Tuning an antibody Fv against a bacterial sulfurtransferase

A cysteine, followed by a proline in a loop just ahead of a helix, marks the site on this bacterial sulfurtransferase. The neighbouring helices present a mix of hydrophobic and charged side chains to the binder, an antibody Fv.

Target sequence: MTDHPLDTKGLQCPLPVLRARKAIRAIAIGETLTVEATDPGARKDFPAFCEATGNRLLSVGEQDGILRFVIERTA

Starting Fv: VH: EVQLVQSGAEVKKPGASVKVSCKASGYISDIQYMHWVRQAPGQGLEWIGGIFLPSGNTIYRRKFQGRVTMTADTSTSTVYMELSSLRSEDTAVYYCARQDDIPLAYWGQGTLVTVSS VL: DVQVTQSPSSLSASVGDRVTITCRSSQSLLDSPRDNGLSWYLHKPGKAPQLLIYEASNRASGVPDRFSGSGSGTDFTLTISSLQPEDFATYYCMQSLRSPWTFGQGTKVEIK

Predicted starting complex, target first:
Amino acid sequence: MTDHPLDTKGLQCPLPVLRARKAIRAIAIGETLTVEATDPGARKDFPAFCEATGNRLLSVGEQDGILRFVIERTA
Amino acid sequence: EVQLVQSGAEVKKPGASVKVSCKASGYISDIQYMHWVRQAPGQGLEWIGGIFLPSGNTIYRRKFQGRVTMTADTSTSTVYMELSSLRSEDTAVYYCARQDDIPLAYWGQGTLVTVSS
Amino acid sequence: DVQVTQSPSSLSASVGDRVTITCRSSQSLLDSPRDNGLSWYLHKPGKAPQLLIYEASNRASGVPDRFSGSGSGTDFTLTISSLQPEDFATYYCMQSLRSPWTFGQGTKVEIK
């Protein structure tokens, strides 16, 4: 399973989701995008993004103020 | 074709609130932010804030924090901006503008809000 | 906040003239993956703003070839190669790399 990192630390709405949309369109179905974010709004935004785009949220984590979302492209 | 239609002009007294609506029609993408921008008489454009429609999360320019509330009704494709504790310097034309992949690509027609004693 | 400053604040020009407007940002607008978070808008009284250029140099759909954008980092230029009657308007740059999004103060292009 190929994973693609995306760094959005320090960015605020709407930039993390906009960057993630561009990035997920550029990877193959079955591959993953791992997004790092520091915007607290990302906690609601990335699950909503996955639901709206038909992609699968595999995990959500947080360490040292950094949110990490692993998203599988399924659509 | 995307169209954004805003509610009509408002006249308010200082201290009141105003709520402006923005209804989207036409193509709806799976990712959208709706933004609000205003222009006071003789002034330039000023970004107020935005709302991510799928989550309802908002971001506001600091000067409006505490006075502005943005909400969305996805069932009607309508976004609202409420600005409270109005002052005369809030007199402006208020625009909604939609972002998909491109920032502020589609704009509503504008809503004049006049605040006077 | 990221400041963007336009120059000039106003200019007078004739139909057919080449017009150049600059926008300078207080911080680099280049992000990774090398996009510039800068857009240009046209605004006429009584009408909604119209997007002309996004990501510094990409012409928006339906925008005539006479409009072009250039620059990167902190210095950006909008060029109108041959001014037309419908181009007399106020032009704004906007940065969208950092919250809050900020507009330049505007450049009014008037008939000479």

All structures and binding changes described here come from computation, with no laboratory measurement. Binder residues carry H: for the heavy chain or L: for the light chain, while target residues have no prefix. Numbering runs sequentially along each chain and follows no antibody scheme. Each mutant is built on and compared with the reference, the best design so far, which is initially the starting Fv.

The first mutation, H:F52→R, replaces a CDR-H2 ring that rests against the target's V17 and D45. It is expected to hurt badly. The mutant cannot be placed on the target with confidence, so its contacts are unknown. A charged side chain probably makes a poor partner for V17, even with the acidic D45 nearby.

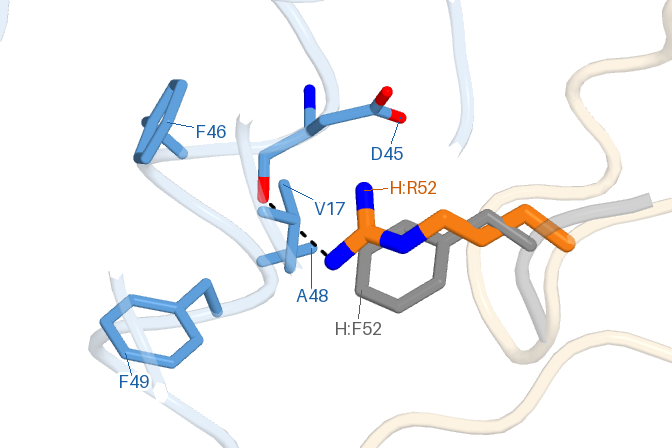
H:F52→R is shown near V17, D45 and F49, with the old side chain gray, the new one orange and target residues blue. In every panel, a dashed line is a polar contact in that particular model; only those that persist from model to model count as bonds in the text.

L:P33→F/L:L97→Y changes a CDR-L1 proline with no steady contact and a CDR-L3 leucine that only grazes L11, L15 and R19. The pair is expected to help, and this mutant becomes the reference. L:F33 lies against R19, K22 and A23, while L:Y97 just brushes L15 and R19. Arginine and lysine have hydrocarbon stems that a ring can cover, so the new packing is a plausible cause, although neither mutation is tested alone.

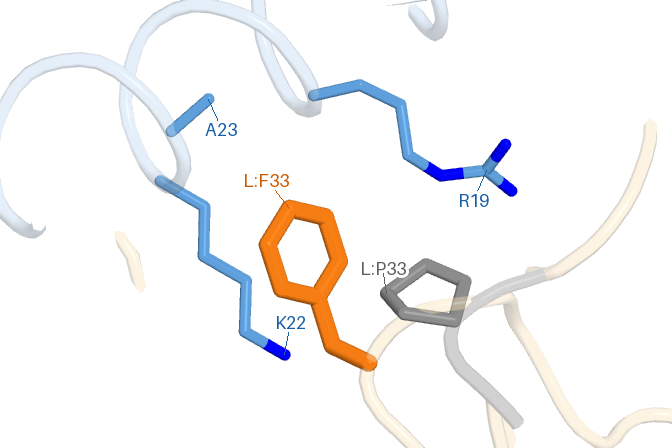
L:P33→F is shown with target residues R19, K22 and A23.

In H:H35→W/L:F33→W, tryptophans replace a histidine at the fringe of P14 and the phenylalanine covering R19, K22 and A23. Little change is expected, and the reference stays. H:W35 packs against P14, and L:W33 adds the target's L6 to the contacts of its predecessor. Touching more of the target does not automatically improve a design.

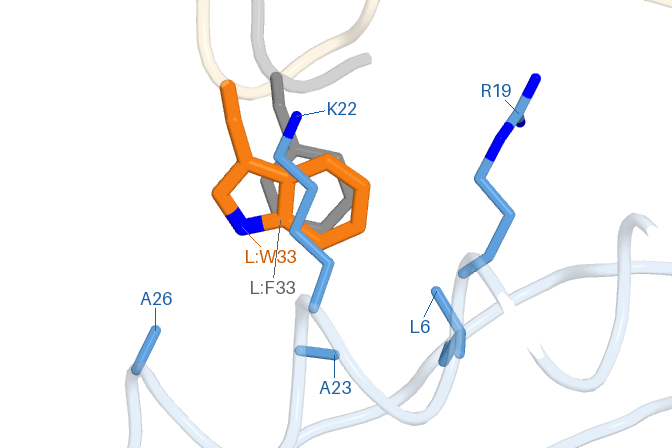
L:F33→W is shown with target residues L6, R19, K22 and A23.

H:S55→Q/L:D31→Y alters a CDR-H2 serine that touches K44 and hydrogen-bonds to D45, along with a CDR-L1 aspartate that forms a salt bridge with K22. This is expected to hurt severely. No reliable pose emerges. Tyrosine cannot supply the lost charge and glutamine may be too long for the serine's place, but either could be responsible.

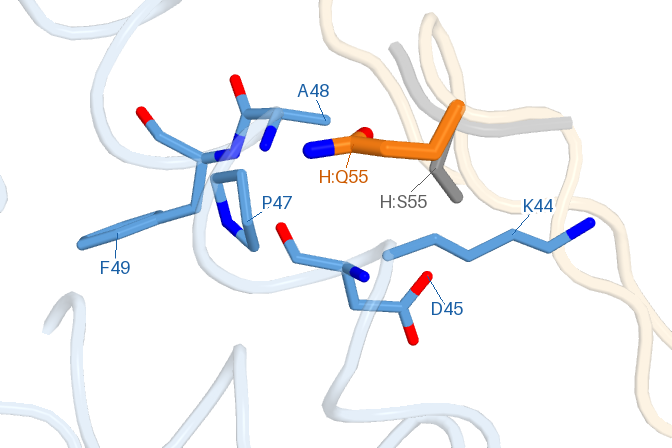
H:S55→Q, laid onto the reference pose, is shown near K44, D45 and A48.

H:Y33→F removes the hydroxyl from a CDR-H1 ring that contacts C13, P14, V17 and L18. The change is expected to help and is carried into the reference. The ring stays on P14, V17 and L18, and L:W101 gains contact with L15. This largely nonpolar patch probably offers a hydroxyl too little in return for the water it must shed.

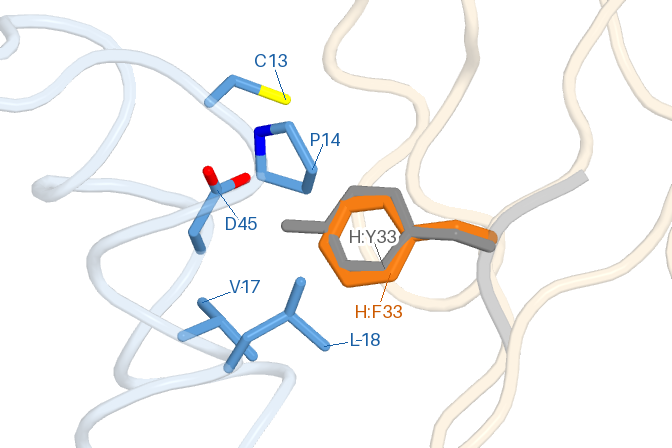
H:Y33→F is shown with C13, P14, V17 and L18.

In CDR-L3, L:R98→N replaces an arginine that touches L11 and sits close to the likewise positive R19. The expected effect is neutral, so the arginine stays. Asparagine keeps the L11 contact and hydrogen-bonds to the backbone of G10 and Q12. These contacts look favorable and do not explain the lack of gain.

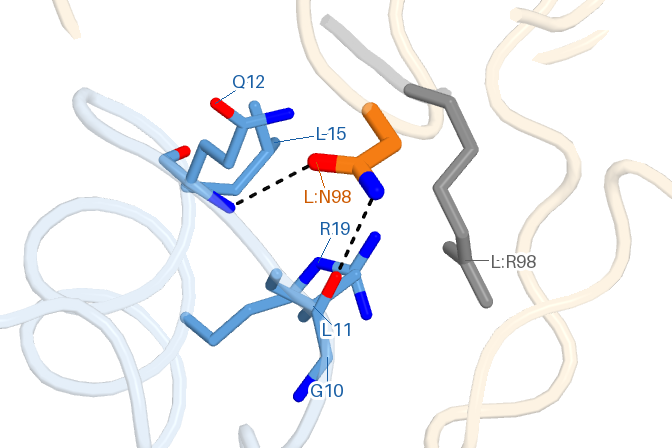
L:R98→N is shown with G10, L11, Q12 and R19.

H:I31→V/H:F33→Y shortens a CDR-H1 isoleucine lying against R21, F49 and T53, and returns the hydroxyl to the ring on P14, V17 and L18. Together they are expected to hurt greatly. Valine keeps the same neighbours and adds a backbone hydrogen bond to R21, while tyrosine bonds to the P14 backbone. However, L:F33 loses R19 and L:W101 loses L15. The drop exceeds that between phenylalanine and tyrosine alone, suggesting that the smaller valine adds a cost here.

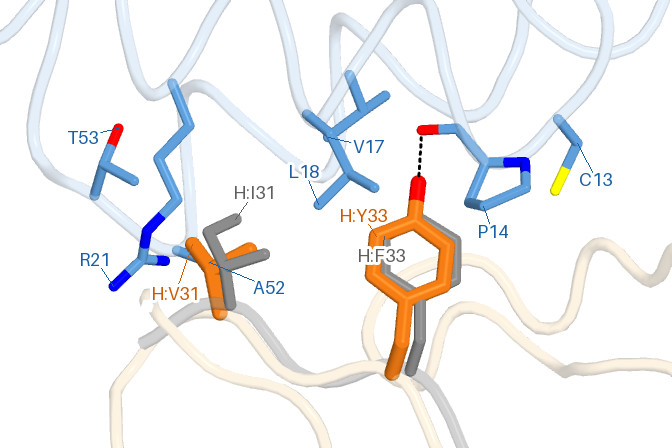
H:I31→V/H:F33→Y is shown with P14, V17, R21 and T53.

H:S55→A/L:D35→E removes the hydroxyl that bonds to D45 and lengthens a CDR-L1 acid paired with K22. The combination is expected to hurt. Alanine still touches K44 and D45 without the hydrogen bond, and glutamate still pairs with K22. Elsewhere, L:E55 loses its own salt bridge to K22, and H:P54 leaves A48 and A52. The missing bond, altered geometry around the lysine, or both may be to blame.

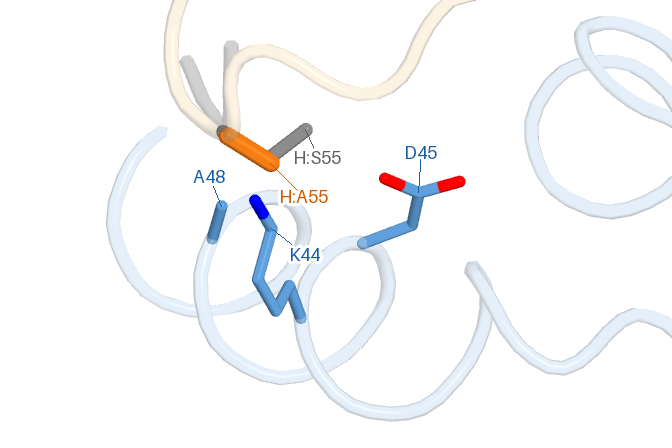
H:S55→A is shown with K44, D45 and A48.

Both mutations in H:F52→R/H:I59→W fall in CDR-H2, where the phenylalanine meets V17 and D45 and the isoleucine meets Q12 and C13. They are expected to hurt badly, and the model gives no trustworthy pose. Since the arginine alone has a similar effect, little can be learned about the tryptophan.

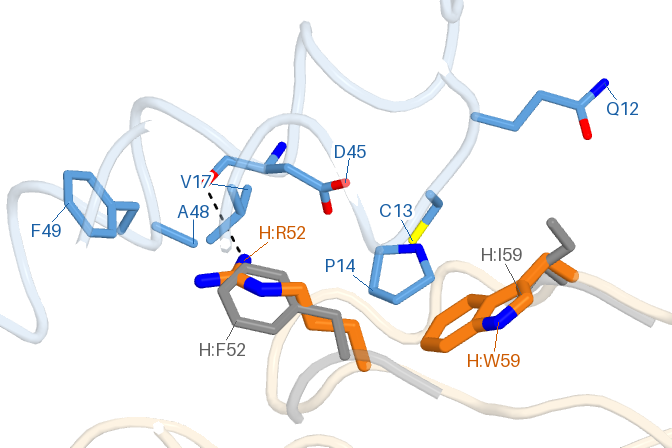
H:F52→R/H:I59→W is shown with Q12, C13, V17 and D45.

H:Q99→W puts a large ring in place of a CDR-H3 glutamine that touches L18. The swap is expected to hurt. Tryptophan reaches both P14 and L18, but H:D101 stops packing against R21, L:D31 loses its salt bridge to K22, and L:R98 leaves L11. The added bulk seems to win local contact at the expense of the surrounding fit.

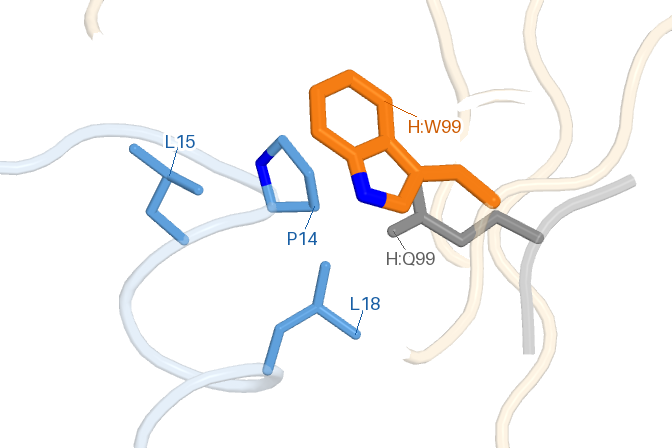
H:Q99→W is shown with target residues P14, L15 and L18.

L:D35→W exchanges one of the aspartates paired with K22 for an uncharged ring. Expect this to hurt a great deal. Tryptophan lies against K22, but the salt bridge is gone and L:F33 loses its contact with that lysine. The position probably needs a compact acid that complements the charge and leaves room for its neighbour.

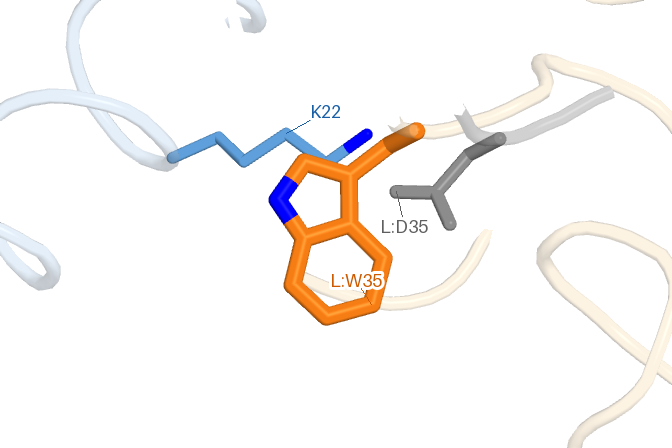
L:D35→W is shown beside K22.

H:S55→A/L:D31→G trims both the serine bonded to D45 and the other aspartate paired with K22. These mutations are expected to hurt severely. Alanine touches only K44, glycine makes no lasting contact, and L:F33 loses R19. Giving up polar interactions on both chains is the likely cost, though their shares cannot be separated.

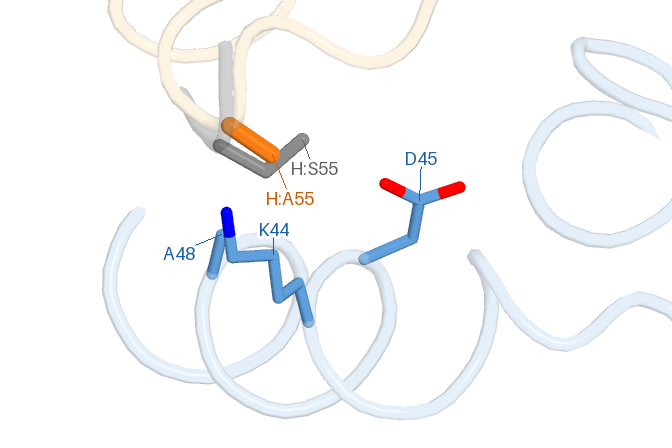
H:S55→A is shown near K44, D45 and A48.

H:F52→N puts a small amide in place of the ring on V17 and D45. It is expected to hurt. Asparagine hydrogen-bonds to D45 but no longer covers V17, and H:P54 comes away from A48 and A52. Taken with the arginine mutants, this suggests that hydrophobic packing matters more here than a polar partner for D45.

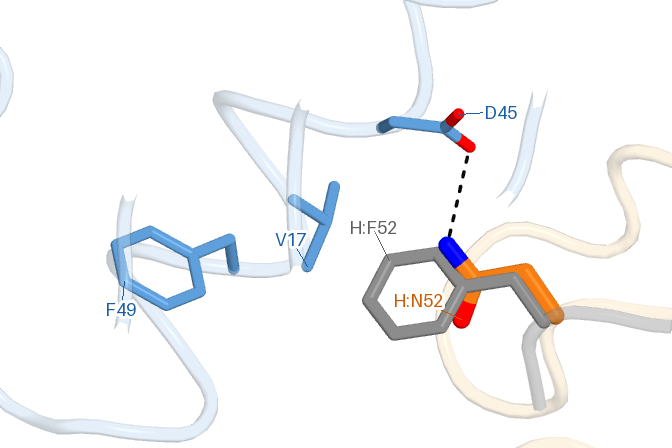
H:F52→N is shown with V17, D45 and F49.

H:F33→Y/L:N58→K adds the hydroxyl to the ring on P14, V17 and L18, and changes a CDR-L2 asparagine that has no stable contact. This pairing is expected to hurt. Tyrosine adds contact with C13 and a hydrogen bond to the P14 backbone, the lysine stays clear of the target, and L:W101 loses L15. The earlier preference for phenylalanine could account for the result, with the new bond apparently failing to repay the cost of burying the hydroxyl.

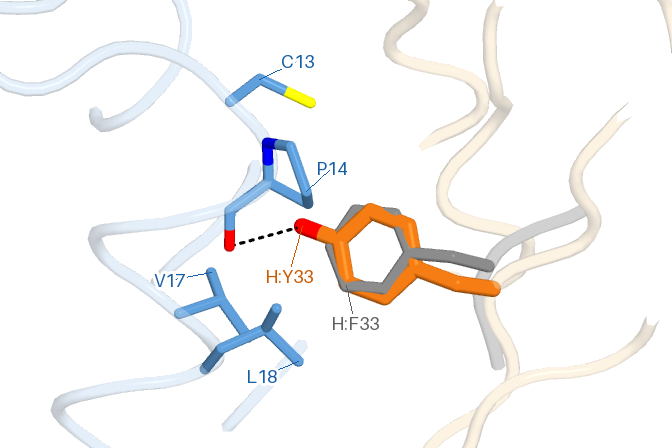
H:F33→Y is shown with C13, P14, V17 and L18.

H:F33→E replaces the same ring, on P14, V17 and L18, with an acid. The mutation is expected to hurt greatly. Glutamate retains only P14, and H:D30 loses its salt bridge with R21. As with tyrosine, polarity seems unwelcome on this patch, and here the ring's surface is lost as well.

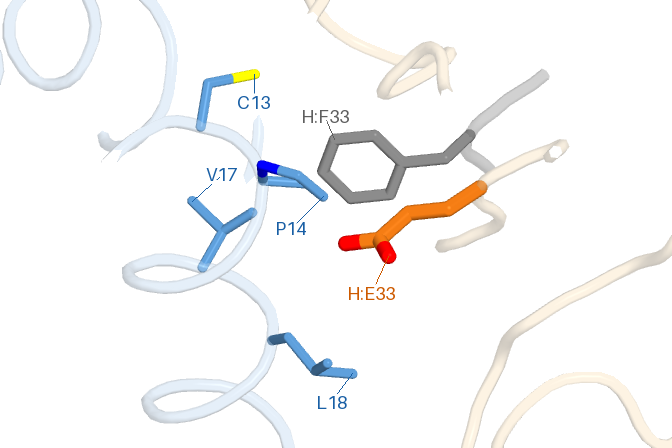
H:F33→E is shown near C13, P14, V17 and L18.

H:S55→R/H:N57→F changes two CDR-H2 residues that each touch K44 and hydrogen-bond to D45. Replacing them is expected to hurt badly. Arginine forms a salt bridge with D45 and phenylalanine meets C13, but the binder shifts, and H:D30 loses both R21 and T53. The larger side chains probably cannot fit the original pose.

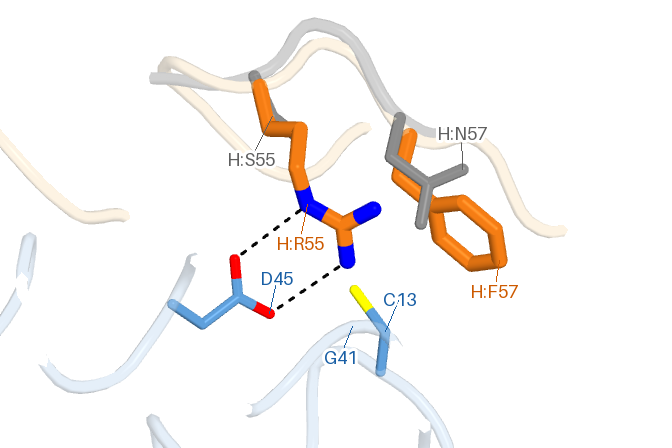
H:S55→R/H:N57→F is shown with C13, G41 and D45, with the reference laid onto the mutant's pose.

L:R98→N/L:W101→F changes the CDR-L3 arginine near L11 and R19 together with a tryptophan resting on P14 and L15. The pair is expected to help, giving a new reference. L:N98 touches L11 and bonds to the backbone of G10 and Q12, L:F101 keeps L15, and L:S99 gains a backbone hydrogen bond to Q12. Because the asparagine alone is neutral, the gain appears to need the smaller ring, either by itself or in partnership. It may let CDR-L3 settle closer to the target's loop.

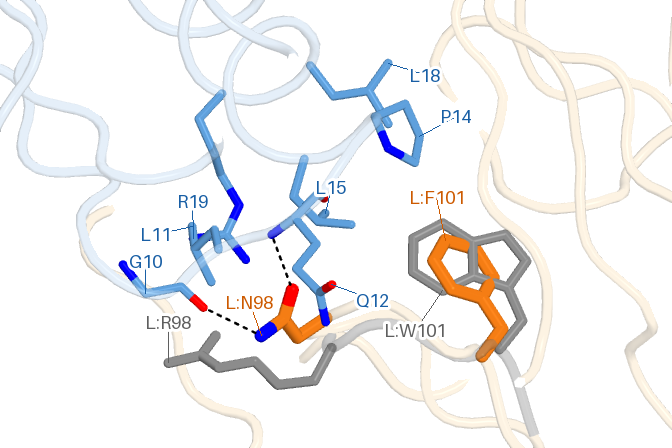
L:R98→N/L:W101→F is shown with G10, L11, Q12, P14 and L15.

L:N98→Y replaces the asparagine that touches L11 and bonds to G10 and Q12. This is expected to hurt severely. Tyrosine only skims L15, the asparagine's bonds vanish, and L:S99 loses its bond to Q12. Arginine is tolerated in the earlier reference without those bonds, so a poor fit of the rigid ring probably contributes too.

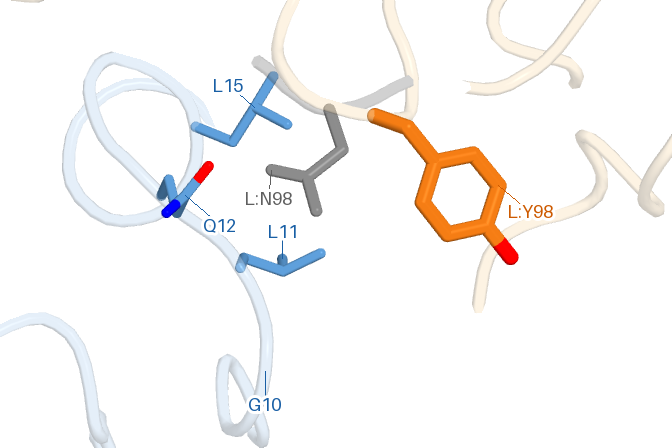
L:N98→Y is shown with G10, L11, Q12 and L15.

The best design overall carries H:Y33→F/L:P33→F/L:L97→Y/L:R98→N/L:W101→F. Relative to the start, these mutations are expected to help greatly, and the interface is predicted with confidence.

Its sequence: VH: EVQLVQSGAEVKKPGASVKVSCKASGYISDIQFMHWVRQAPGQGLEWIGGIFLPSGNTIYRRKFQGRVTMTADTSTSTVYMELSSLRSEDTAVYYCARQDDIPLAYWGQGTLVTVSS VL: DVQVTQSPSSLSASVGDRVTITCRSSQSLLDSFRDNGLSWYLHKPGKAPQLLIYEASNRASGVPDRFSGSGSGTDFTLTISSLQPEDFATYYCMQSYNSPFTFGQGTKVEIK

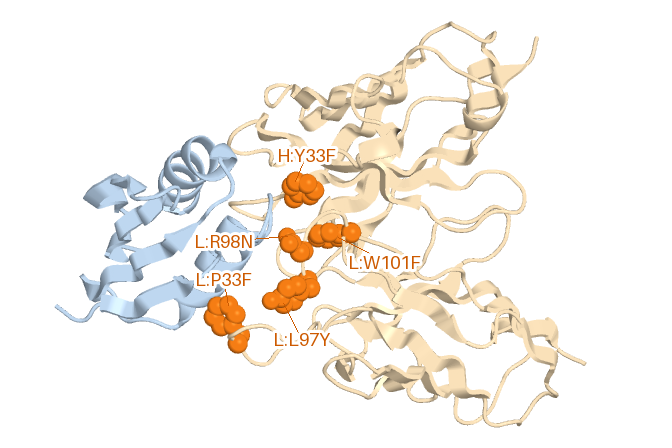
The whole final complex is shown with the target pale blue, the binder pale orange and the side chains that differ from the start as orange spheres.

Against this target, the predictions favor nonpolar rings of moderate size around the cysteine and the helix that follows it: H:F33 on C13 and P14, H:F52 on V17, and L:F101 on L15. H:I31 extends the packing to F49 and T53, and L:F33, introduced together with L:Y97, covers R19, K22 and A23. The target's basic residues call for acids, with H:D30 and H:D101 facing R21, H:D101 also reaching R25, and L:D31, L:D35 and L:E55 surrounding K22. Small polar side chains suit the remaining sites, with H:S55 and H:N57 bonding to D45, and L:N98 and L:S99 to the loop from G10 to C13.

The predictions argue against polar or charged replacements for H:F33 and H:F52, against removing the acids around K22, and against bulky substitutes for H:Q99, L:N98 or the H:S55 and H:N57 pair. They favor a new hydrogen bond, salt bridge or ring mainly when the rest of the interface stays in place.